# A nanobody against a DUF1735 domain-containing protein

The site on this DUF1735 domain-containing protein posed a problem of mixed chemistry. Its β-strands exposed acidic and basic side chains near a tyrosine and a leucine, and the adjoining loops offered amide groups. A binder had to cover that surface while finding partners for the polar groups it shielded from water.

Target sequence: MKTWLYLPLLLLAVVFSSCTKNYNEVIPNKTIFYDVSTTTWKLDNQGVYYVQFDVPELDQNSSQLDGVVVSVARQQNGGYNLFELLPEVFNNEYYNVIHQAGTLLVELRGPNGTQAQKPTVNMRFKIVIIPANNAS

Starting nanobody, 119 residues: QVQLVESGGGLVQPGGSLRLSCAASGSISNMRIMGWYRQAPGEQRESVASMLMDGSTYYADSVKGRFTISRDNAKNTVALQMNSLKPEDTAVYYCHASRQGNGKDYDYWGQGTQVTVSS

Predicted starting complex, target first:
């Protein structure tokens, strides 16, 4: 065989080797931020402070199957650097997360059924939606 | 936008029962609070009963044990079962829904339904 005939075959072999990558379908996690001013917090008639987010990324299927991880950064020196996982106890007050299709709430409750105190600093909430399949 | 329409009000004798219903024109599943307020003539509107999204309930002390709130997200309805009615329960009853969306408050009110407890 003439050596110049091997160049197209060699290029074709390289292309085929590149095309044999193992594809795993990876659905990336979704990260969503919500910035909350101190004036955004609403007090209900049960003494609970709350904020509620519209989260269209959290549809009916995602709400039932996906993992949801929420963390909060309290503004310090004009920035948001320290993230704390929710739910948490912070200054003897209870932060809890509730979600369903299209919506996510952060509730703030005082100890022993006492009224919560309004947050005095701006906060950044980080919501991570972790795609999952039903394996049950 | 959600519209709320009450029904089931009327005249009832003391010790009687009524069931109020509130039909919503849209989904109520994302409402943080659904509930009932009432207003007697010359009085301030007061919260009677409410249900949070998680199903936890609040009742005014004056109605606790006599009234039961329920919520059906599939039918977009909220109901108030009122038992052992007293003349003091006479008022216009309003359906209320509240949610927040990214720093914006949404409050929806029905037109009200009259409840009269009289012999």
């Amino acid at each position: 065989m003439k050596t110049w005939l091997y160049l197209p075959l060699l290029l074709l072999a390289v292309v085929f080797s590149s095309c044999t990558k193992n594809y795993n379908e990876v659905i990336p996690n979704k990260t969503i931020f919500y910035d909350v001013s101190t004036t955004t917090w609403k007090l209900d008639n049960q003494g609970v402070y709350y904020v509620q987010f519209d989260v269209p990324e959290l549809d009916q299927n995602s709400s039932q199957l996906d993992g949801v991880v929420v963390s909060v950064a309290r503004q310090q020196n004009g920035g948001y650097n320290l993230f704390e996982l929710l739910p948490e106890v912070f200054n003897n007050e209870y932060y809890n997360v509730i979600h369903q299709a299209g919506t996510l709430l952060v509730e703030l409750r005082g100890p022993n059924g006492t009224q919560a105190q309004k947050p005095t600093v701006n906060m950044r909430f980080k919501i991570v939606i972790i795609p999952a399949n039903n394996a049950s | 936008q959600v519209q709320l329409v009450e029904s089931g009000g009327g005249l009832v004798q003391p010790g009687g029962s009524l069931r109020l219903s509130c039909a919503a024109s849209g989904s109520i599943s994302n409402m943080r609070i659904m509930g009932w307020y009432r207003q007697a003539p010359g009085e301030q509107r007061e919260s009677v009963a409410s249900m949070l999204m998680d199903g936890s309930t609040y009742y005014a002390d004056s109605v606790k044990g006599r009234f039961t709130i329920s919520r059906d997200n599939a039918k977009n309805t909220v109901a108030l079962q009122m038992n052992s009615l007293k003349p003091e329960d006479t008022a216009v009853y309003y359906c209320h829904a509240s949610r927040q969306g990214n720093g914006k408050d949404y409050d929806y009110w029905g037109q009200g339904t009259q409840v009269t407890v009289s012999s």

Residues were numbered sequentially along each chain, without an antibody numbering scheme. All structures and effects on binding were computed from predicted interfaces, and none was measured.

## CDR2 and CDR3

S50->K, in the binder's CDR2, was predicted to be neutral. The serine had only grazed target N45, and the longer lysine did no more, while binder L52 lost its packing against target Q46. The starting design remained the running best.

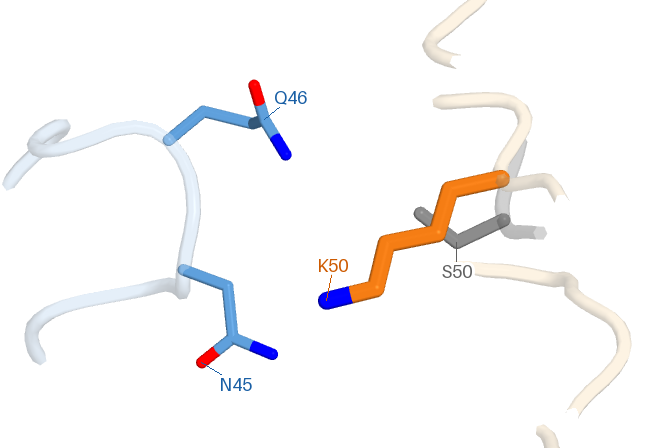
Binder S50->K near target N45 and Q46, with the old side chain gray, the new one orange and target residues blue. The close-ups each come from a single predicted structure, whose polar contacts are dashed; the text counts only contacts that most of the models share.

With R99->W + G103->I in CDR3, computed binding went down sharply. Binder R99 had formed a salt bridge with target D54, and binder G103 had lain just within reach of target T40. The variant could not be placed with confidence. Losing the ion pair or stiffening the loop could each have been responsible, and the pair was discarded.

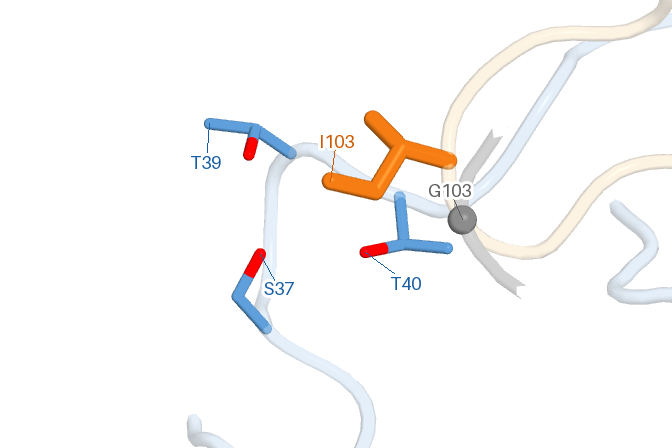
Binder G103->I near target S37, T39 and T40, with the variant laid onto the earlier pose.

N102->Y, also in CDR3, came out far behind in the prediction and was dropped. The asparagine had packed against target Y34, paired backbone to backbone with target Q52 and hydrogen-bonded to the backbone of target D54. No reliable binding mode emerged with tyrosine, suggesting that a large ring fitted poorly so close to the target's main chain.

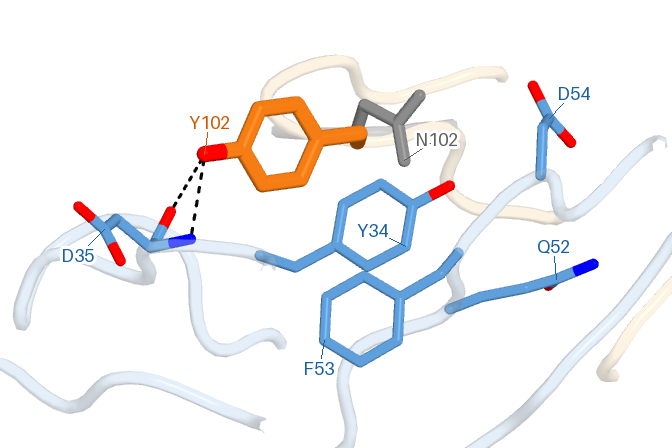
Binder N102->Y beside target Y34, Q52, F53 and D54.

## Around the target's N45–Q46 loop and nearby strands

I33->E + L52->M, in CDR1 and CDR2, was expected to be a much stronger binder and became the running best. Binder I33 had skimmed target D44 and Y50, whereas the glutamate hydrogen-bonded to target N45. The methionine kept the leucine's packing on target Q46 and also reached D44.

Elsewhere, binder N30 gained hydrogen bonds to target Q100 and the A101 backbone, and binder S56 bonded to target Q46. Binder R32 left target L105, and binder N102 gave up its Y34 packing and Q52 backbone pairing. A polar partner for the N45 amide plausibly helped, but the two substitutions shared the credit.

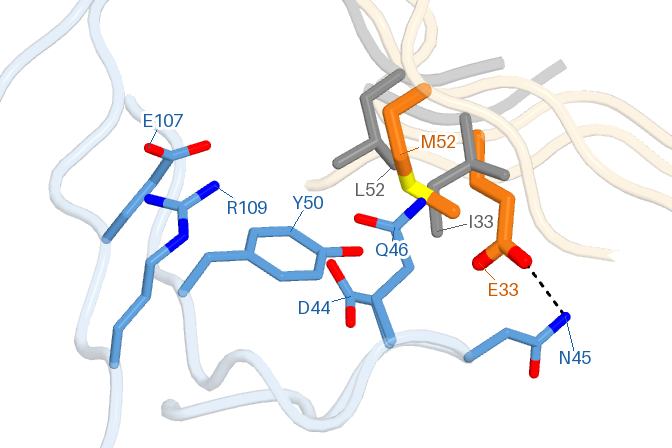
Binder I33->E + L52->M among target D44, N45, Q46, Y50, E107 and R109.

N30->R + Q100->L, in CDR1 and CDR3, was predicted to be strongly deleterious and was not kept. Besides its recently gained bonds, binder N30 had packed on target T103. Binder Q100 had hydrogen-bonded to the backbone of target T40 and Q52 and packed on target Y50 and Q52. Leucine has no side-chain amide to make such bonds, which may have mattered, though the variant's position was too uncertain to separate this from the arginine's bulk.

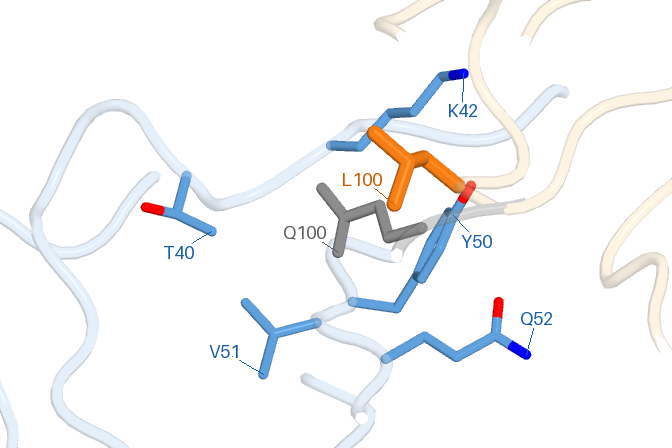
Binder Q100->L near target T40, K42, Y50 and Q52, overlaid on the earlier pose.

Computed binding went down with S50->R + D107->G, leaving the running best unchanged. Binder S50 had by then been hydrogen-bonding to target N45, and the arginine merely packed there. Binder E33 and S47 lost their N45 bonds too. In CDR3, glycine removed the salt bridge from binder D107 to target K42, so either site could have accounted for the decline.

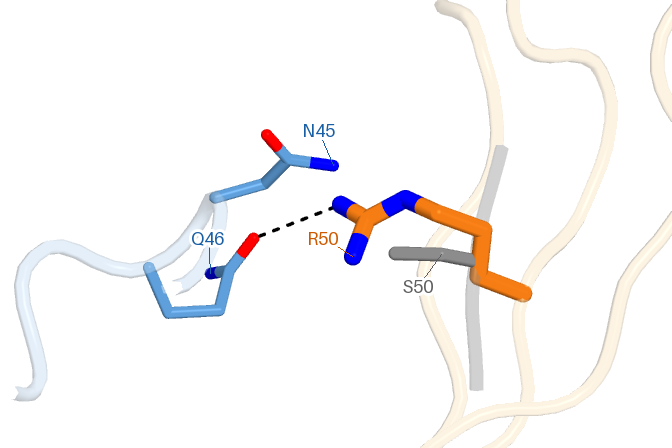
Binder S50->R beside target N45 and Q46.

S50->Y came out ahead in the prediction and was carried forward. In place of the serine's bond to target N45, the tyrosine packed on both N45 and Q46 and hydrogen-bonded to Q46. Binder E33 added a bond to the N45 backbone, although it also neared the like-charged target D44, and binder R32 returned to target L105. Binder S47 and S56 lost their bonds to the loop. A flat ring with a polar tip seemed to suit these amides better than the small serine or the flexible lysine.

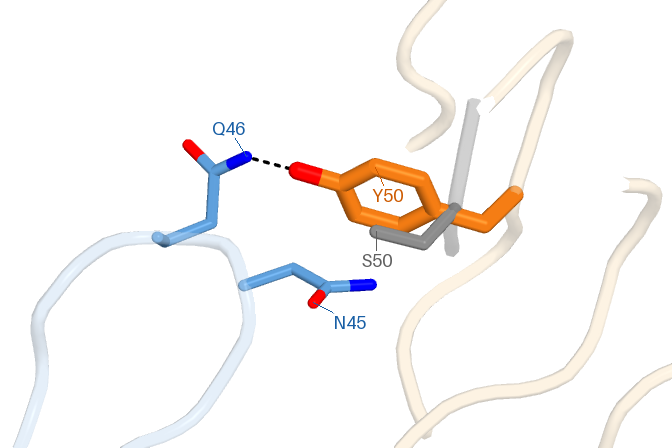
Binder S50->Y beside target N45 and Q46.

R32->Y + E33->I, both in CDR1, was expected to be a far weaker binder and was set aside. Binder R32 had formed salt bridges with target D44 and E107 and packed on target Y50 and L105, despite lying near target R109. Binder E33 had held target N45 through hydrogen bonds. The design removed both charges at once and yielded no trustworthy pose, so neither substitution could be blamed individually.

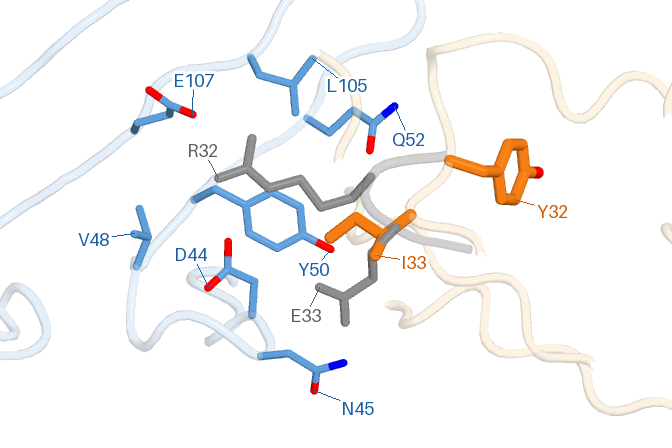
Binder R32->Y + E33->I on the earlier pose, with target D44, N45, Y50, L105 and E107.

Y50->L + G103->H sent computed binding steeply down and was rejected. Leucine lacked the ring and hydroxyl with which binder Y50 had met target N45 and Q46. Histidine added bulk where binder G103 had just brushed target T40. The modelled complex was too doubtful to show which mattered.

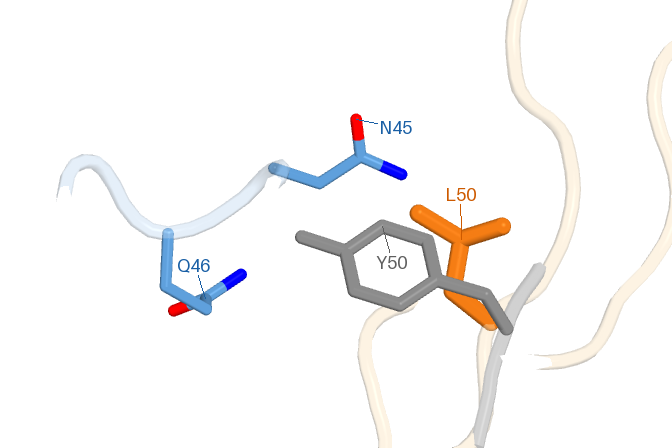
Binder Y50->L near target N45 and Q46, superimposed on the earlier pose.

E33->L + Y50->S came out far behind in the prediction and was also dropped. The binder's leucine only grazed target N45, and its serine made little contact with N45 or Q46. Binder S47 regained its N45 bond, but the glutamate's bonds were gone. Serine at 50 had been a smaller handicap while E33 was present, which implied that losing the glutamate carried its own cost.

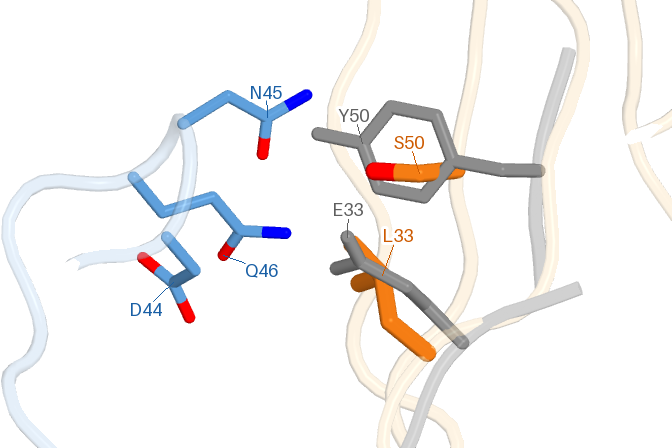
Binder E33->L + Y50->S near target D44, N45 and Q46.

## The target's charged strand residues

D105->I + D107->N, in CDR3, was predicted to be strongly deleterious, and the running best stood. Binder D105 had packed against target K42, and binder D107 had formed a salt bridge with it. The variant had no dependable pose. Removing both carboxylates probably left the lysine without a countercharge.

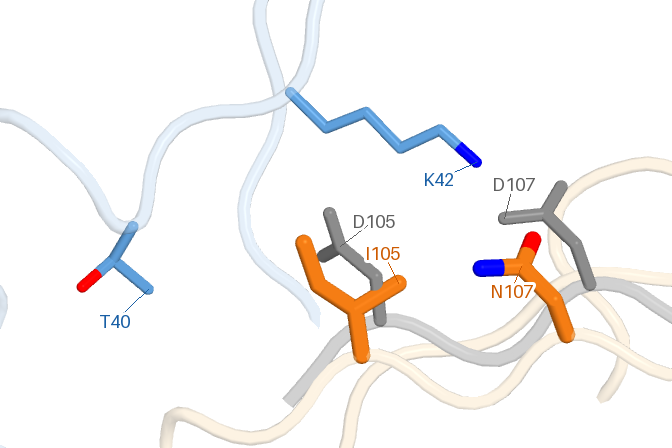
Binder D105->I + D107->N near target T40 and K42.

M52->K left computed binding essentially unchanged and was not adopted. Binder M52 had by then only lightly touched target D44 and Q46. The lysine formed a salt bridge with D44 and hydrogen-bonded to Q46, but it sat near the positive target R109. Binder Y50 also lost its Q46 bond, and binder R32 its packing on target L105, so gains and losses may have cancelled.

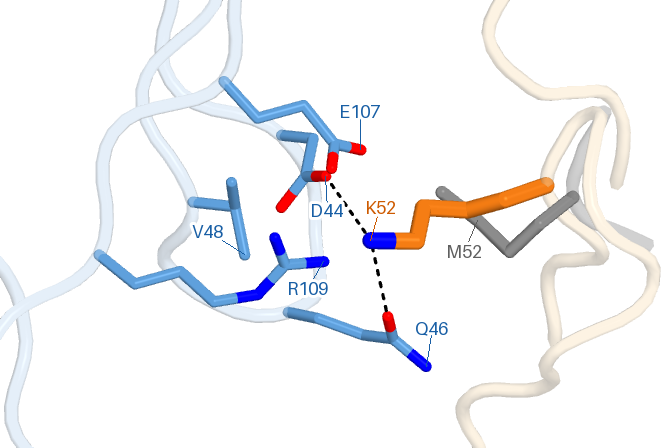
Binder M52->K among target D44, Q46, E107 and R109.

R32->K + N102->F was expected to be a much weaker binder and was discarded. Lysine kept the charge that binder R32 had offered target D44 and E107, but lacked the flat guanidinium group, which may have aided packing. Binder N102 had retained only packing on target D54. With no credible pose the cause stayed open, though phenylalanine repeated the aromatic bulk already disfavored at 102.

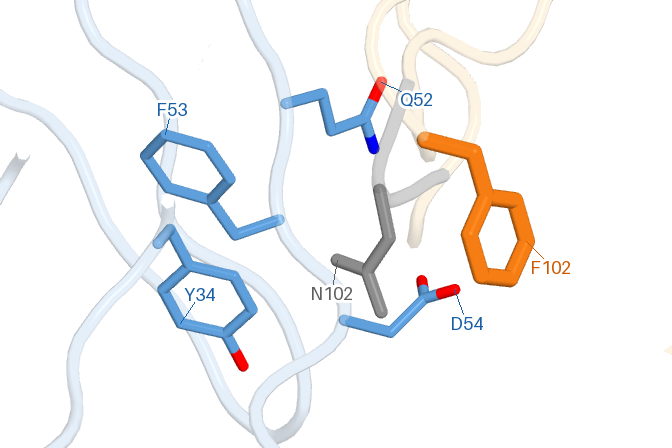
Binder N102->F near target Y34, Q52, F53 and D54, shown on the earlier pose.

R32->Y + M52->K was predicted to be beneficial and became the running best. Binder Y32 hydrogen-bonded to target D44 and E107 and packed on them and on target Y50 and L105. Binder K52, replacing the loosely engaged methionine, took over the arginine's salt bridges to both acids, along with its proximity to target R109. Around target N45, binder S47 and Y58 gained contacts while E33 lost its backbone bond.

Because M52->K alone had been neutral, the tyrosine made the difference in this background. The lysine apparently supplied the charge, freeing position 32 for an aromatic ring. The earlier design containing Y32 had lacked both K52 and E33.

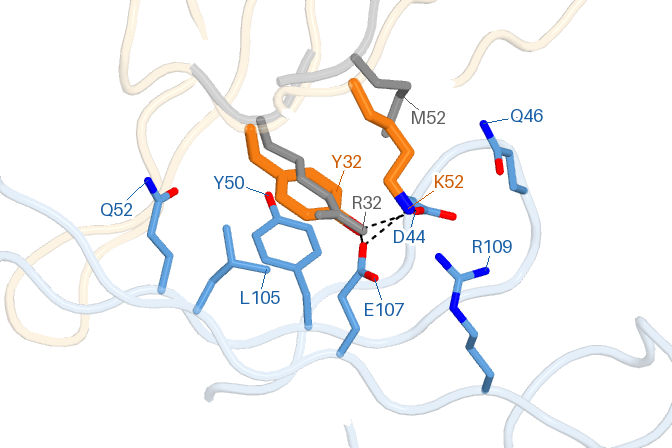
Binder R32->Y + M52->K with target D44, Y50, L105, E107 and R109.

## CDR1 at the target's Q100–T103 turn

N30->D was predicted to be neutral and was not retained. The binder's aspartate kept the backbone hydrogen bond to target Q52 but lost the asparagine's bonds to target Q100 and A101 and its packing on T103. The contacts did not explain why this cost so little.

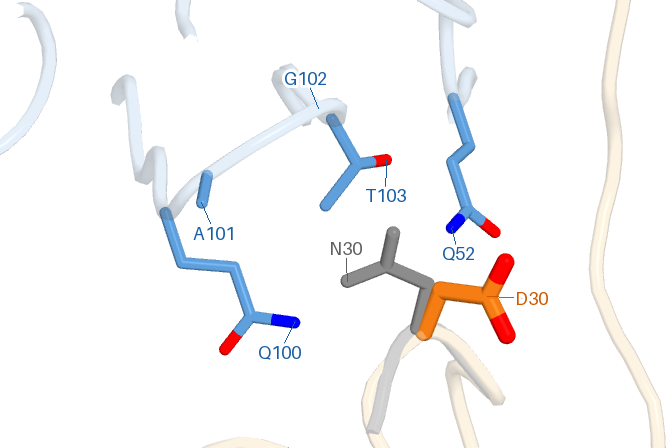
Binder N30->D near target Q52, Q100, A101 and T103.

## The assembled interface

The best design overall carried R32->Y + I33->E + S50->Y + L52->K. It came out far ahead of the start in the prediction, with a confidently modelled interface.

Final sequence: QVQLVESGGGLVQPGGSLRLSCAASGSISNMYEMGWYRQAPGEQRESVAYMKMDGSTYYADSVKGRFTISRDNAKNTVALQMNSLKPEDTAVYYCHASRQGNGKDYDYWGQGTQVTVSS

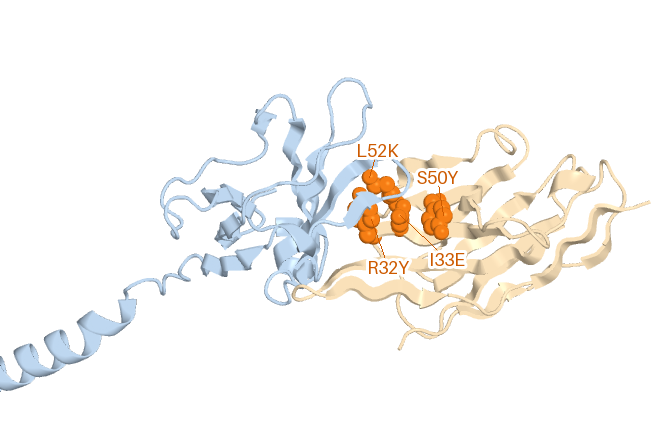
The whole final complex, with the target pale blue, the binder pale orange and side chains that differ from the start as orange spheres.

At the center of the site, the predictions favored a positive charge for target D44 and E107 together with cover for target Y50 and L105, best supplied by binder K52 and Y32 as a pair. At the target's N45 loop they favored a hydrogen-bonding glutamate at binder 33 and a tyrosine packing from binder 50.

In CDR3, the preferred designs kept binder R99 opposite target D54, binder D107 opposite target K42, and the amide of binder Q100 against the target backbone, although these were only changed in pairs. Binder 30 accepted either asparagine or aspartate. The predictions argued against aromatic bulk at binder 102 and, less directly, against large residues at 103, a hydrophobic residue at 33, or leaving the target's charged residues without partners.